Mutations in a nanobody directed at a NUDIX domain-containing protein

The target was a NUDIX domain-containing protein from a Deltaproteobacteria bacterium.

Target sequence: MMIRPGVSAVILGPEGVLLQHRSDNYLWGLPGGAVEPGESVREALAREVREETGLEVEPLRLVGVYSSPEHHQIITYPDGNVIHYVSSCFECRITGGTIACGPESLACAWFDPERLPPDLMPISSIRIRDTLAREVSAFIR

Starting nanobody, numbered sequentially along the chain: QLQLVESGGGLVQAGGSMRLSCAASRNIDGFPLGWHRQAPGKQRELVAKISGSSTYYADSVKGRFTISRDNTKNTVYLQMNSLKVEDTAVYYCAAVSLETGKLYWGQGTQVTVSS

The predicted pose of the binder on its target:
Amino acid sequence: MMIRPGVSAVILGPEGVLLQHRSDNYLWGLPGGAVEPGESVREALAREVREETGLEVEPLRLVGVYSSPEHHQIITYPDGNVIHYVSSCFECRITGGTIACGPESLACAWFDPERLPPDLMPISSIRIRDTLAREVSAFIR
Amino acid sequence: QLQLVESGGGLVQAGGSMRLSCAASRNIDGFPLGWHRQAPGKQRELVAKISGSSTYYADSVKGRFTISRDNTKNTVYLQMNSLKVEDTAVYYCAAVSLETGKLYWGQGTQVTVSS
Repeated sequence: MMIRPGVSAVILGPEGVLLQHRSDNYLWGLPGGAVEPGESVREALAREVREETGLEVEPLRLVGVYSSPEHHQIITYPDGNVIHYVSSCFECRITGGTIACGPESLACAWFDPERLPPDLMPISSIRIRDTLAREVSAFIR
Repeated sequence: QLQLVESGGGLVQAGGSMRLSCAASRNIDGFPLGWHRQAPGKQRELVAKISGSSTYYADSVKGRFTISRDNTKNTVYLQMNSLKVEDTAVYYCAAVSLETGKLYWGQGTQVTVSS
């Protein structure tokens, strides 16, 4: 079993939270992905958001770190690899760019947090709720 | 394990209609469900998806195809109207685990649209 670092972004705007329609599993989810060798979490966050949404963002705060198996952080792939993700989630502000879906996304869209899509990845749902809780300290999950 | 079996494919003339069915081996109530197709020499593409009351259609089929589900029969359907020769493909039923993102595929059913 390998451990991989990940990042995700909660981008809030007047129309709600920005989600991307994934082309790999066809679910909605938060922008994000794995941290690659040689990247800081800040660099990985910027890269993944740009690739998936076309936006430039900066992190405003750390919402939490998500590692618990109860939150689907252990994934078994068809080739038999087992990966335990340790993911950092950030609330982000848009600093530039215009929404343009990357090749790995079917669509990008804003959703009212009270009317999230029924096919949203559960961990994304948890991270959005944690962001909107407005706690001073980051969540440890 | 979730097993999916497609049926209803075959030969149809352009302008015609066809309904595909996909029977699941267990309750599909919590699964986003979709139809994909793969034409000869092309990559498999998502055609339609249903999750709860939300639906998605590829631009190439929008207005012509309708996805629906019957949870009491553990079945998802694709109604295909105004068929075109370019709709010729193997059609695959798929389900997605919300918890893991794992895809479950059927073995496919051939749809051939003749001019």

All structures and changes in binding were computed, not measured.

Trial 1. The S51V/V96N/L98Y variant was predicted to leave the nanobody far less able to bind. In the parent, here the starting design, S51 in CDR2 lay against target D119, while in CDR3 V96 touched target L27 and L98 spanned target L27, D119 and P122. The variant could not be placed reliably, so no new contacts explained the loss.

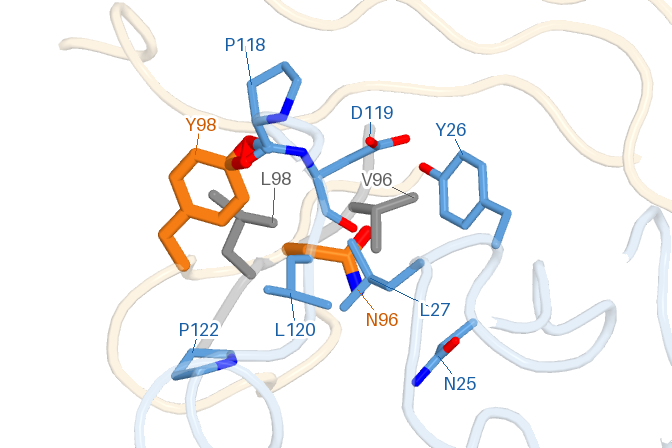
L98Y and V96N, with old side chains gray, new ones orange and target residues, including L27, D119 and P122, blue. Dashes in these pictures mark polar contacts in a single prediction; only those that persist from model to model count as bonds in the text.

Trial 2. With S51A alone, predicted recognition of the target improved over the parent, and the mutation was kept. Alanine rested on target D119 just as serine had. The contacts did not explain the gain, though a partly buried hydroxyl may have cost more to desolvate than it repaid.

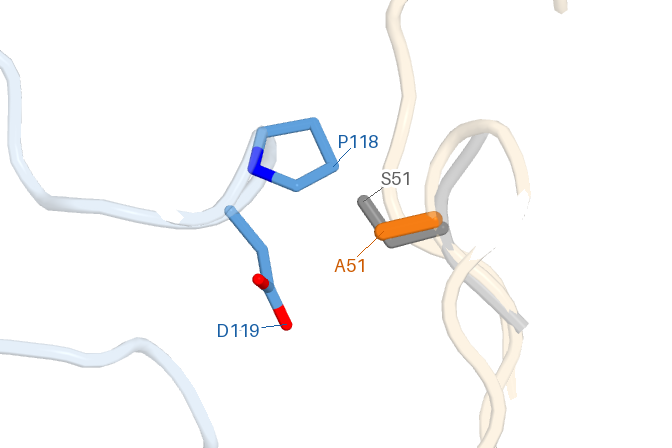
S51A beside target P118 and D119.

Trial 3. Next to the parent, the A51S/S54R/G101A variant was expected to bind about equally well and was not adopted. The restored serine hydrogen-bonded to the backbone of target D119, R54 reached beyond target P118 to F111 and P117, and A101 met target N25. Since serine had been the poorer residue at 51, the other mutations may have offset its return.

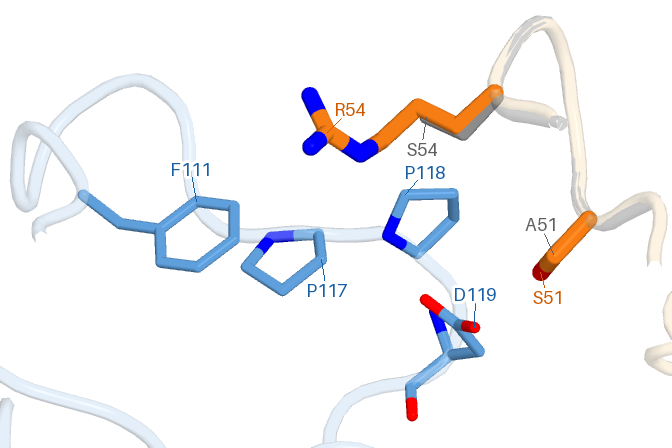
S54R and A51S with target F111, P117, P118 and D119.

Trial 4. The computed affinity of the G101S/L103I variant came out ahead of the parent's, and both mutations were carried forward. In CDR3, S101 settled against target N25, which glycine had only grazed. I103 kept the leucine's contact with target Y26 but exchanged target P78 for N25. A closer fit around this target loop probably helped, though neither mutation was tested alone.

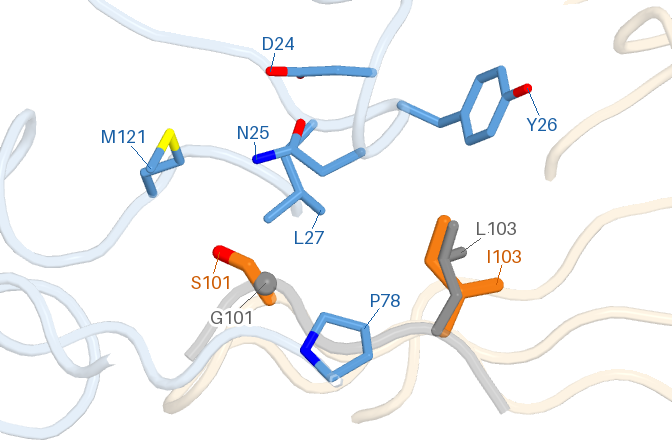
L103I and G101S near target N25, Y26 and P78.

Trial 5. The K49H/A51K/E99T variant was predicted to be much less able to bind and was dropped. The parent's K49 hydrogen-bonded to target H21 and the Y26 backbone and formed a salt bridge with target D119. H49 merely leaned on target Y26, K51 took over those polar bonds, and the T99 backbone bonded to target H72. The nanobody shifted, making new framework contacts but lifting its P32 and S54 off the target. Supplying the lysine from another position apparently came at the expense of the surrounding fit.

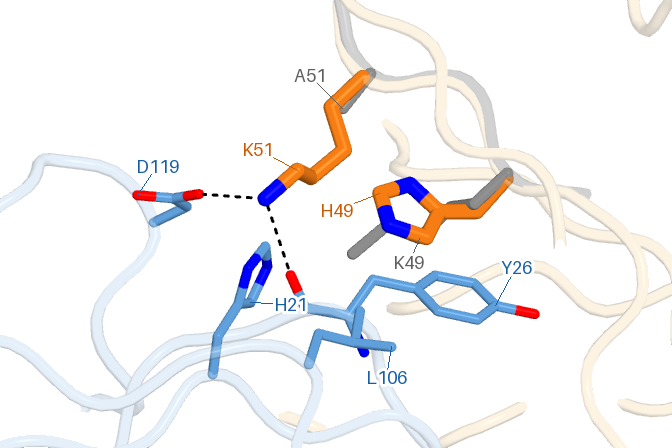
K49H and A51K near target H21, Y26 and D119, with the parent laid onto the new pose.

Trial 6. In the L98I/I103F variant, modelled recognition was poorer than in the parent, which was retained. I98 held target P122 but lost target L27 and D119, and nanobody S54 left target P118. F103 added target P78. Branching closer to the backbone may have denied isoleucine the reach of leucine at 98, although the phenylalanine could also have contributed.

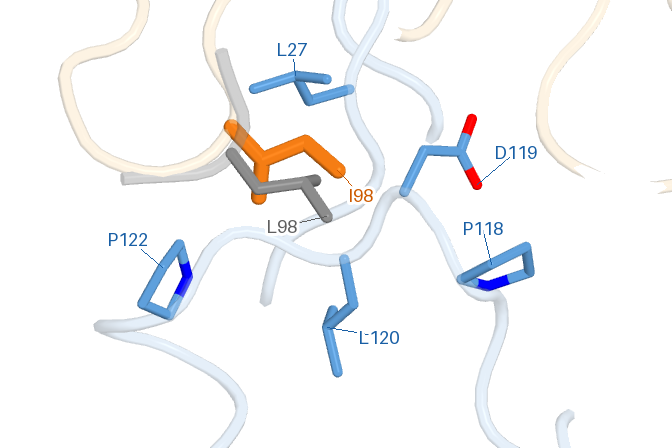
L98I among target L27, D119 and P122.

Trial 7. Compared with the parent, the Y56H/L98F/I103H variant was predicted to bind far worse and was discarded. Y56 had rested on target H21, L98 on the patch around target L27, and I103 on target N25 and Y26. Rigid rings may have fitted poorly where aliphatic side chains had been, but there was no dependable model of the complex to show it.

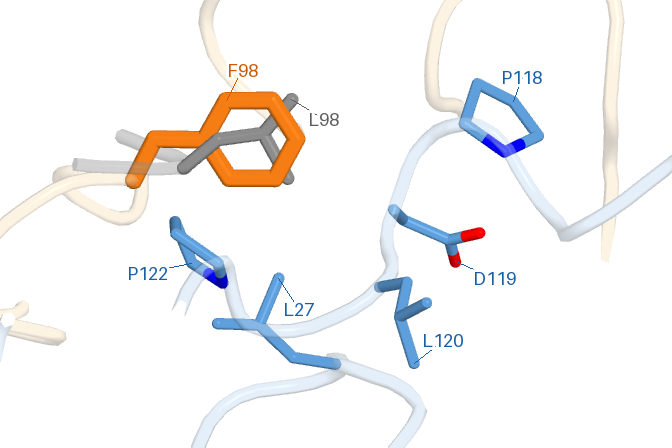
L98F with target L27, D119 and P122.

Trial 8. The predicted affinity of the P32G/A51S/Y56F variant fell far behind, so the parent stood. The mutations removed a CDR1 proline lying on target L27 and D119, restored the less favored serine beside that aspartate, and took the hydroxyl from the ring touching target H21. The variant's position on the target was uncertain, leaving the cause unresolved.

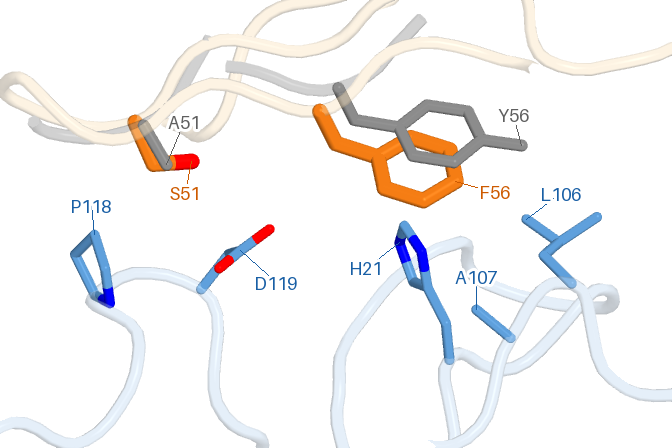
A51S and Y56F near target H21, P118 and D119.

Trial 9. The P32S/S54Y variant was expected to leave the nanobody far less able to bind and was set aside. Y54 added target F111 to the existing P118 contact. However, S32 only brushed target L27 and D119, where proline had packed, and nanobody L98 lost target P122. In this setting the larger ring seemingly could not make up for looser packing by CDR1 and CDR3.

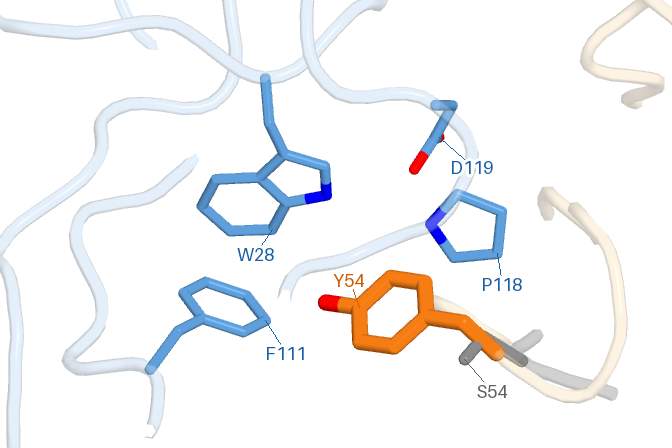
S54Y beside target W28, F111 and P118.

Trial 10. With G52H and S101G, computed recognition was poorer than in the parent, and neither was kept. H52 lay against target P118, which glycine had scarcely reached, while G101 gave up the serine's packing on target N25. That loss was a plausible cause, but replacing the CDR2 glycine might also have strained its loop.

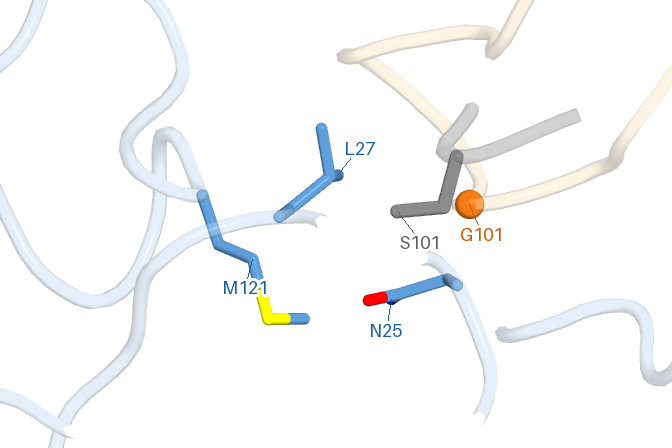
S101G near target N25, L27 and M121.

Trial 11. Next to the parent, the K49S/Y56R/S101G variant was modelled as binding worse and went no further. S49 made none of the lysine's bonds to target H21, Y26 and D119. R56 still touched target H21, and G101 again loosened the contact with target N25. Losing the lysine's charge and reach probably mattered, though this trial did not isolate it.

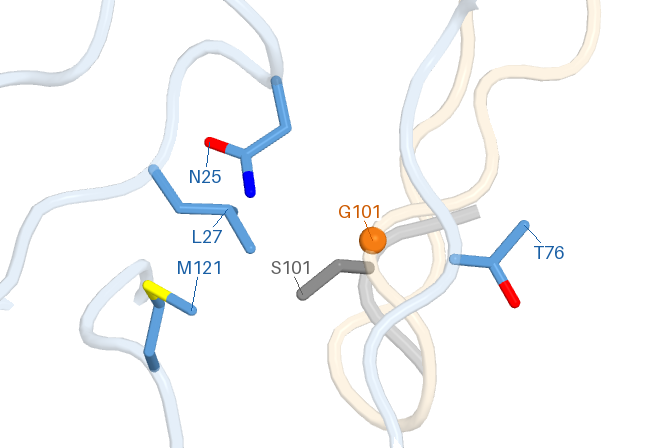
S101G with target N25, L27 and T76.

Trial 12. The predicted affinity of the P32S/S54Y/V96G variant came out ahead, and it became the parent. Glycine gave up the valine's contact with target L27, S32 kept only target D119, and the nanobody shifted. Y54 now lay across target F111, L116, P117 and P118 and hydrogen-bonded to the target R115 backbone. Nanobody H36 and the G34 backbone gained hydrogen bonds to target Y26, nanobody Q43 bonded to the target G102 backbone, and nanobody Y56 moved from target H21 to W28, A109 and F111. Only V96G separated this variant from trial 9, so it made the difference in this background, perhaps by clearing room for the new seating.

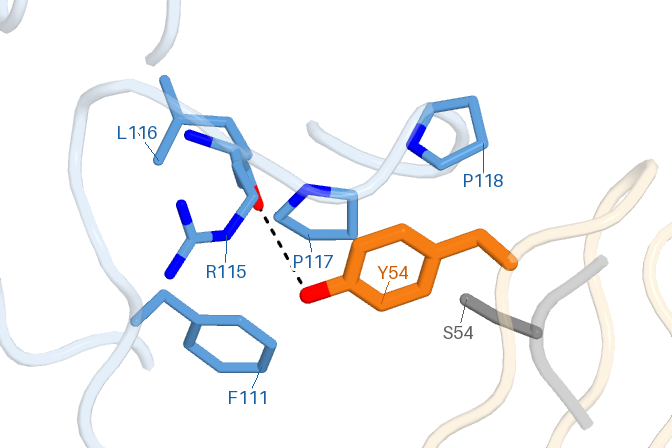
S54Y with target F111 and R115 through P118.

Trial 13. The L33N/Y56R/L98H variant was predicted to be less able to bind, and the parent stayed. R56 and H98 added hydrogen bonds to the backbones of target W110 and P118, respectively, while nanobody residue 33 remained marginal to the interface. Framework Q43 and L46, however, lost their bonds to the target backbone. The new polar contacts may not have repaid those losses or the cost of burying more polar side chains.

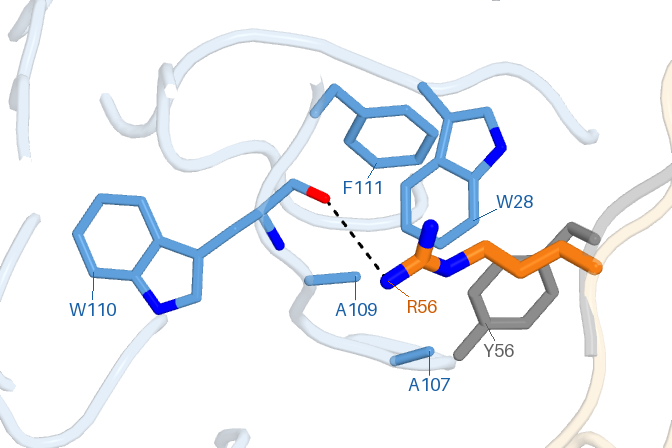
Y56R against target W28, A109, W110 and F111.

Trial 14. In the G30D/Y54S/I103M variant, predicted recognition fell below that of the parent, which was kept. D30, like the glycine before it, found no lasting partner, and M103 retained target N25 and Y26 but lost S23. S54 touched only target P117, so surrendering the tyrosine's broad footprint seemed the likeliest cause.

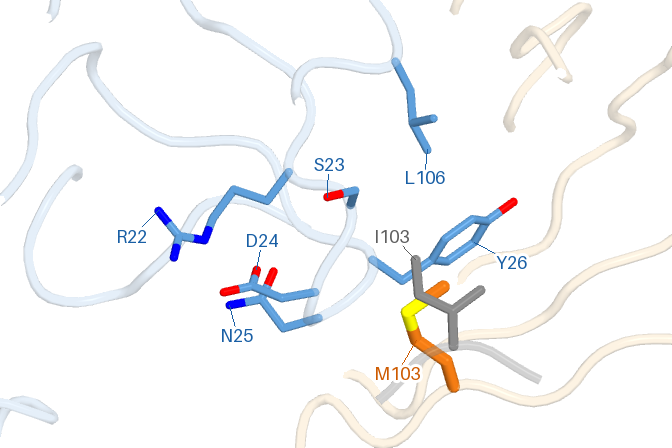
I103M beside target S23, N25 and Y26.

Trial 15. Set beside the parent, the Y54F/I103F variant was computed to bind about equally well and was not taken forward. F54 preserved the packing on target F111 and L116 through P118 without the bond to target R115. F103 stayed on target N25 and Y26, trading S23 for D24. Unless the mutations offset each other, the hydroxyl at 54 contributed little.

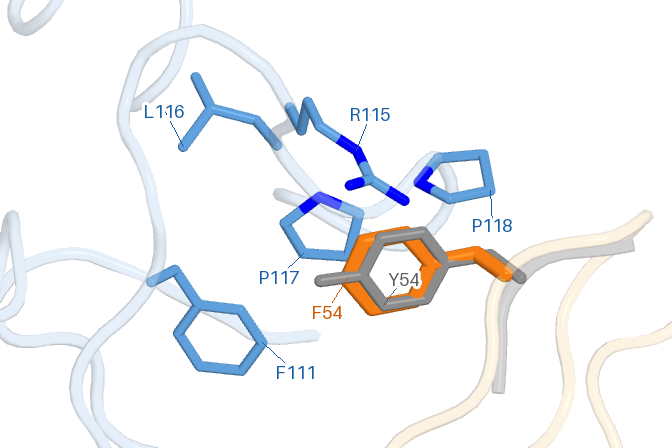
Y54F with target F111 and R115 through P118.

Trial 16. The modelled affinity of the Y54S variant came out behind the parent's, so tyrosine stayed. Serine reached only target P118, and nanobody Q43 lost its bond to target G102. That bond had also gone in trial 15 without a net penalty, which pointed to the ring's packing on a nonpolar patch as the important loss.

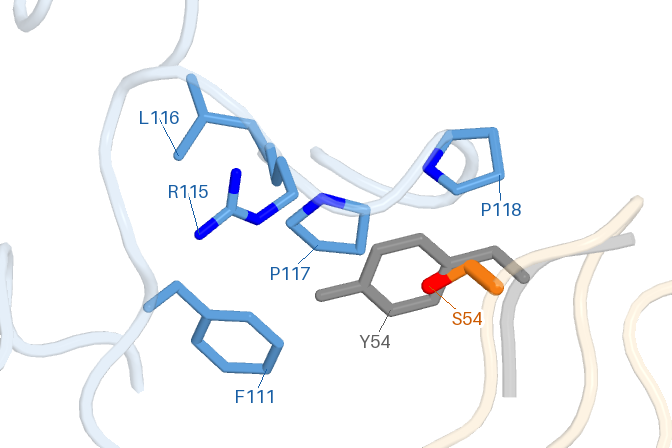
Y54S with target F111 and R115 through P118.

Trial 17. The K49R/A94M/I103L variant was expected to be far less able to bind and was rejected. All three parent residues touched target Y26. Arginine preserved the charge at 49, but it and methionine added bulk that may have crowded the tyrosine. With no trustworthy placement of the variant, this remained conjecture.

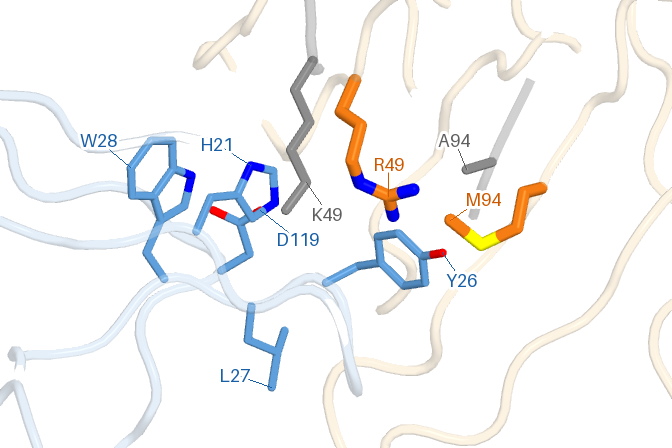
K49R and A94M around target H21, Y26 and D119.

Trial 18. In the S32W/A51L/A95W variant, predicted recognition was far poorer, and the parent was retained. S32 had sat against target D119, A51 against target P118 and D119, and A95 at the fringe of target Y26. Much larger side chains probably obstructed the close approach or disturbed the nanobody itself, but no reliable complex emerged to show which.

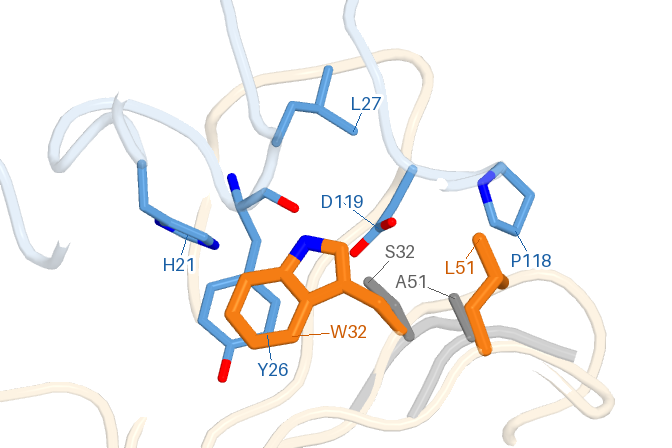
A51L and S32W near target L27, P118 and D119, with the variant laid onto the parent's pose.

The best design came from trial 12 and carried P32S, S51A, S54Y, V96G, G101S and L103I. It was predicted to bind far better than the starting nanobody, with a confidently modelled interface.

Final sequence: QLQLVESGGGLVQAGGSMRLSCAASRNIDGFSLGWHRQAPGKQRELVAKIAGSYTYYADSVKGRFTISRDNTKNTVYLQMNSLKVEDTAVYYCAAGSLETSKIYWGQGTQVTVSS

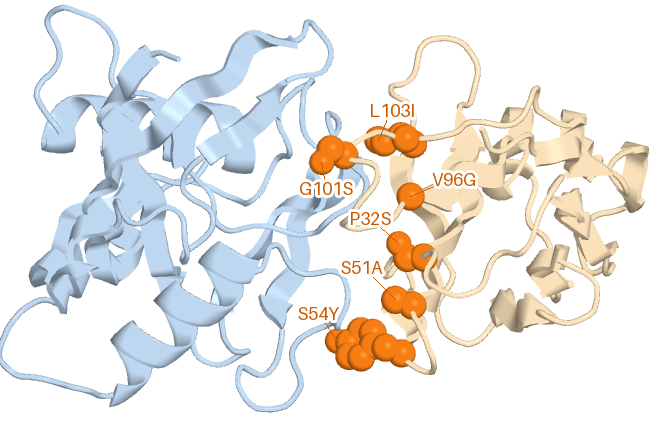
The whole final complex, with the target pale blue, the nanobody pale orange and side chains that differ from the start as orange spheres.

The predictions favored a binder that enclosed target Y26, with hydrogen bonds from its own H36 and G34 backbone and packing from A94 and I103. They favored lysine at binder position 49, linking target H21, Y26 and D119, and an aromatic ring at 54 over target F111 and L116 through P118, where phenylalanine appeared to serve about as well as tyrosine. Binder Y56 and framework L46 covered the surface around target W28, and binder L98 met target P122. Every variant that replaced binder K49, Y56 or L98 fared worse, though always with other mutations present.

Elsewhere the predictions favored small binder residues: alanine at 51, serine at 101 as introduced with I103, and glycine at 96 when S32 and Y54 were present. They argued against moving the lysine, shrinking residue 54 to serine, or combining bulky replacements at close-set positions such as 32, 51 and 94. Extra hydrogen bonds were no assurance of better predicted binding when the surrounding fit suffered.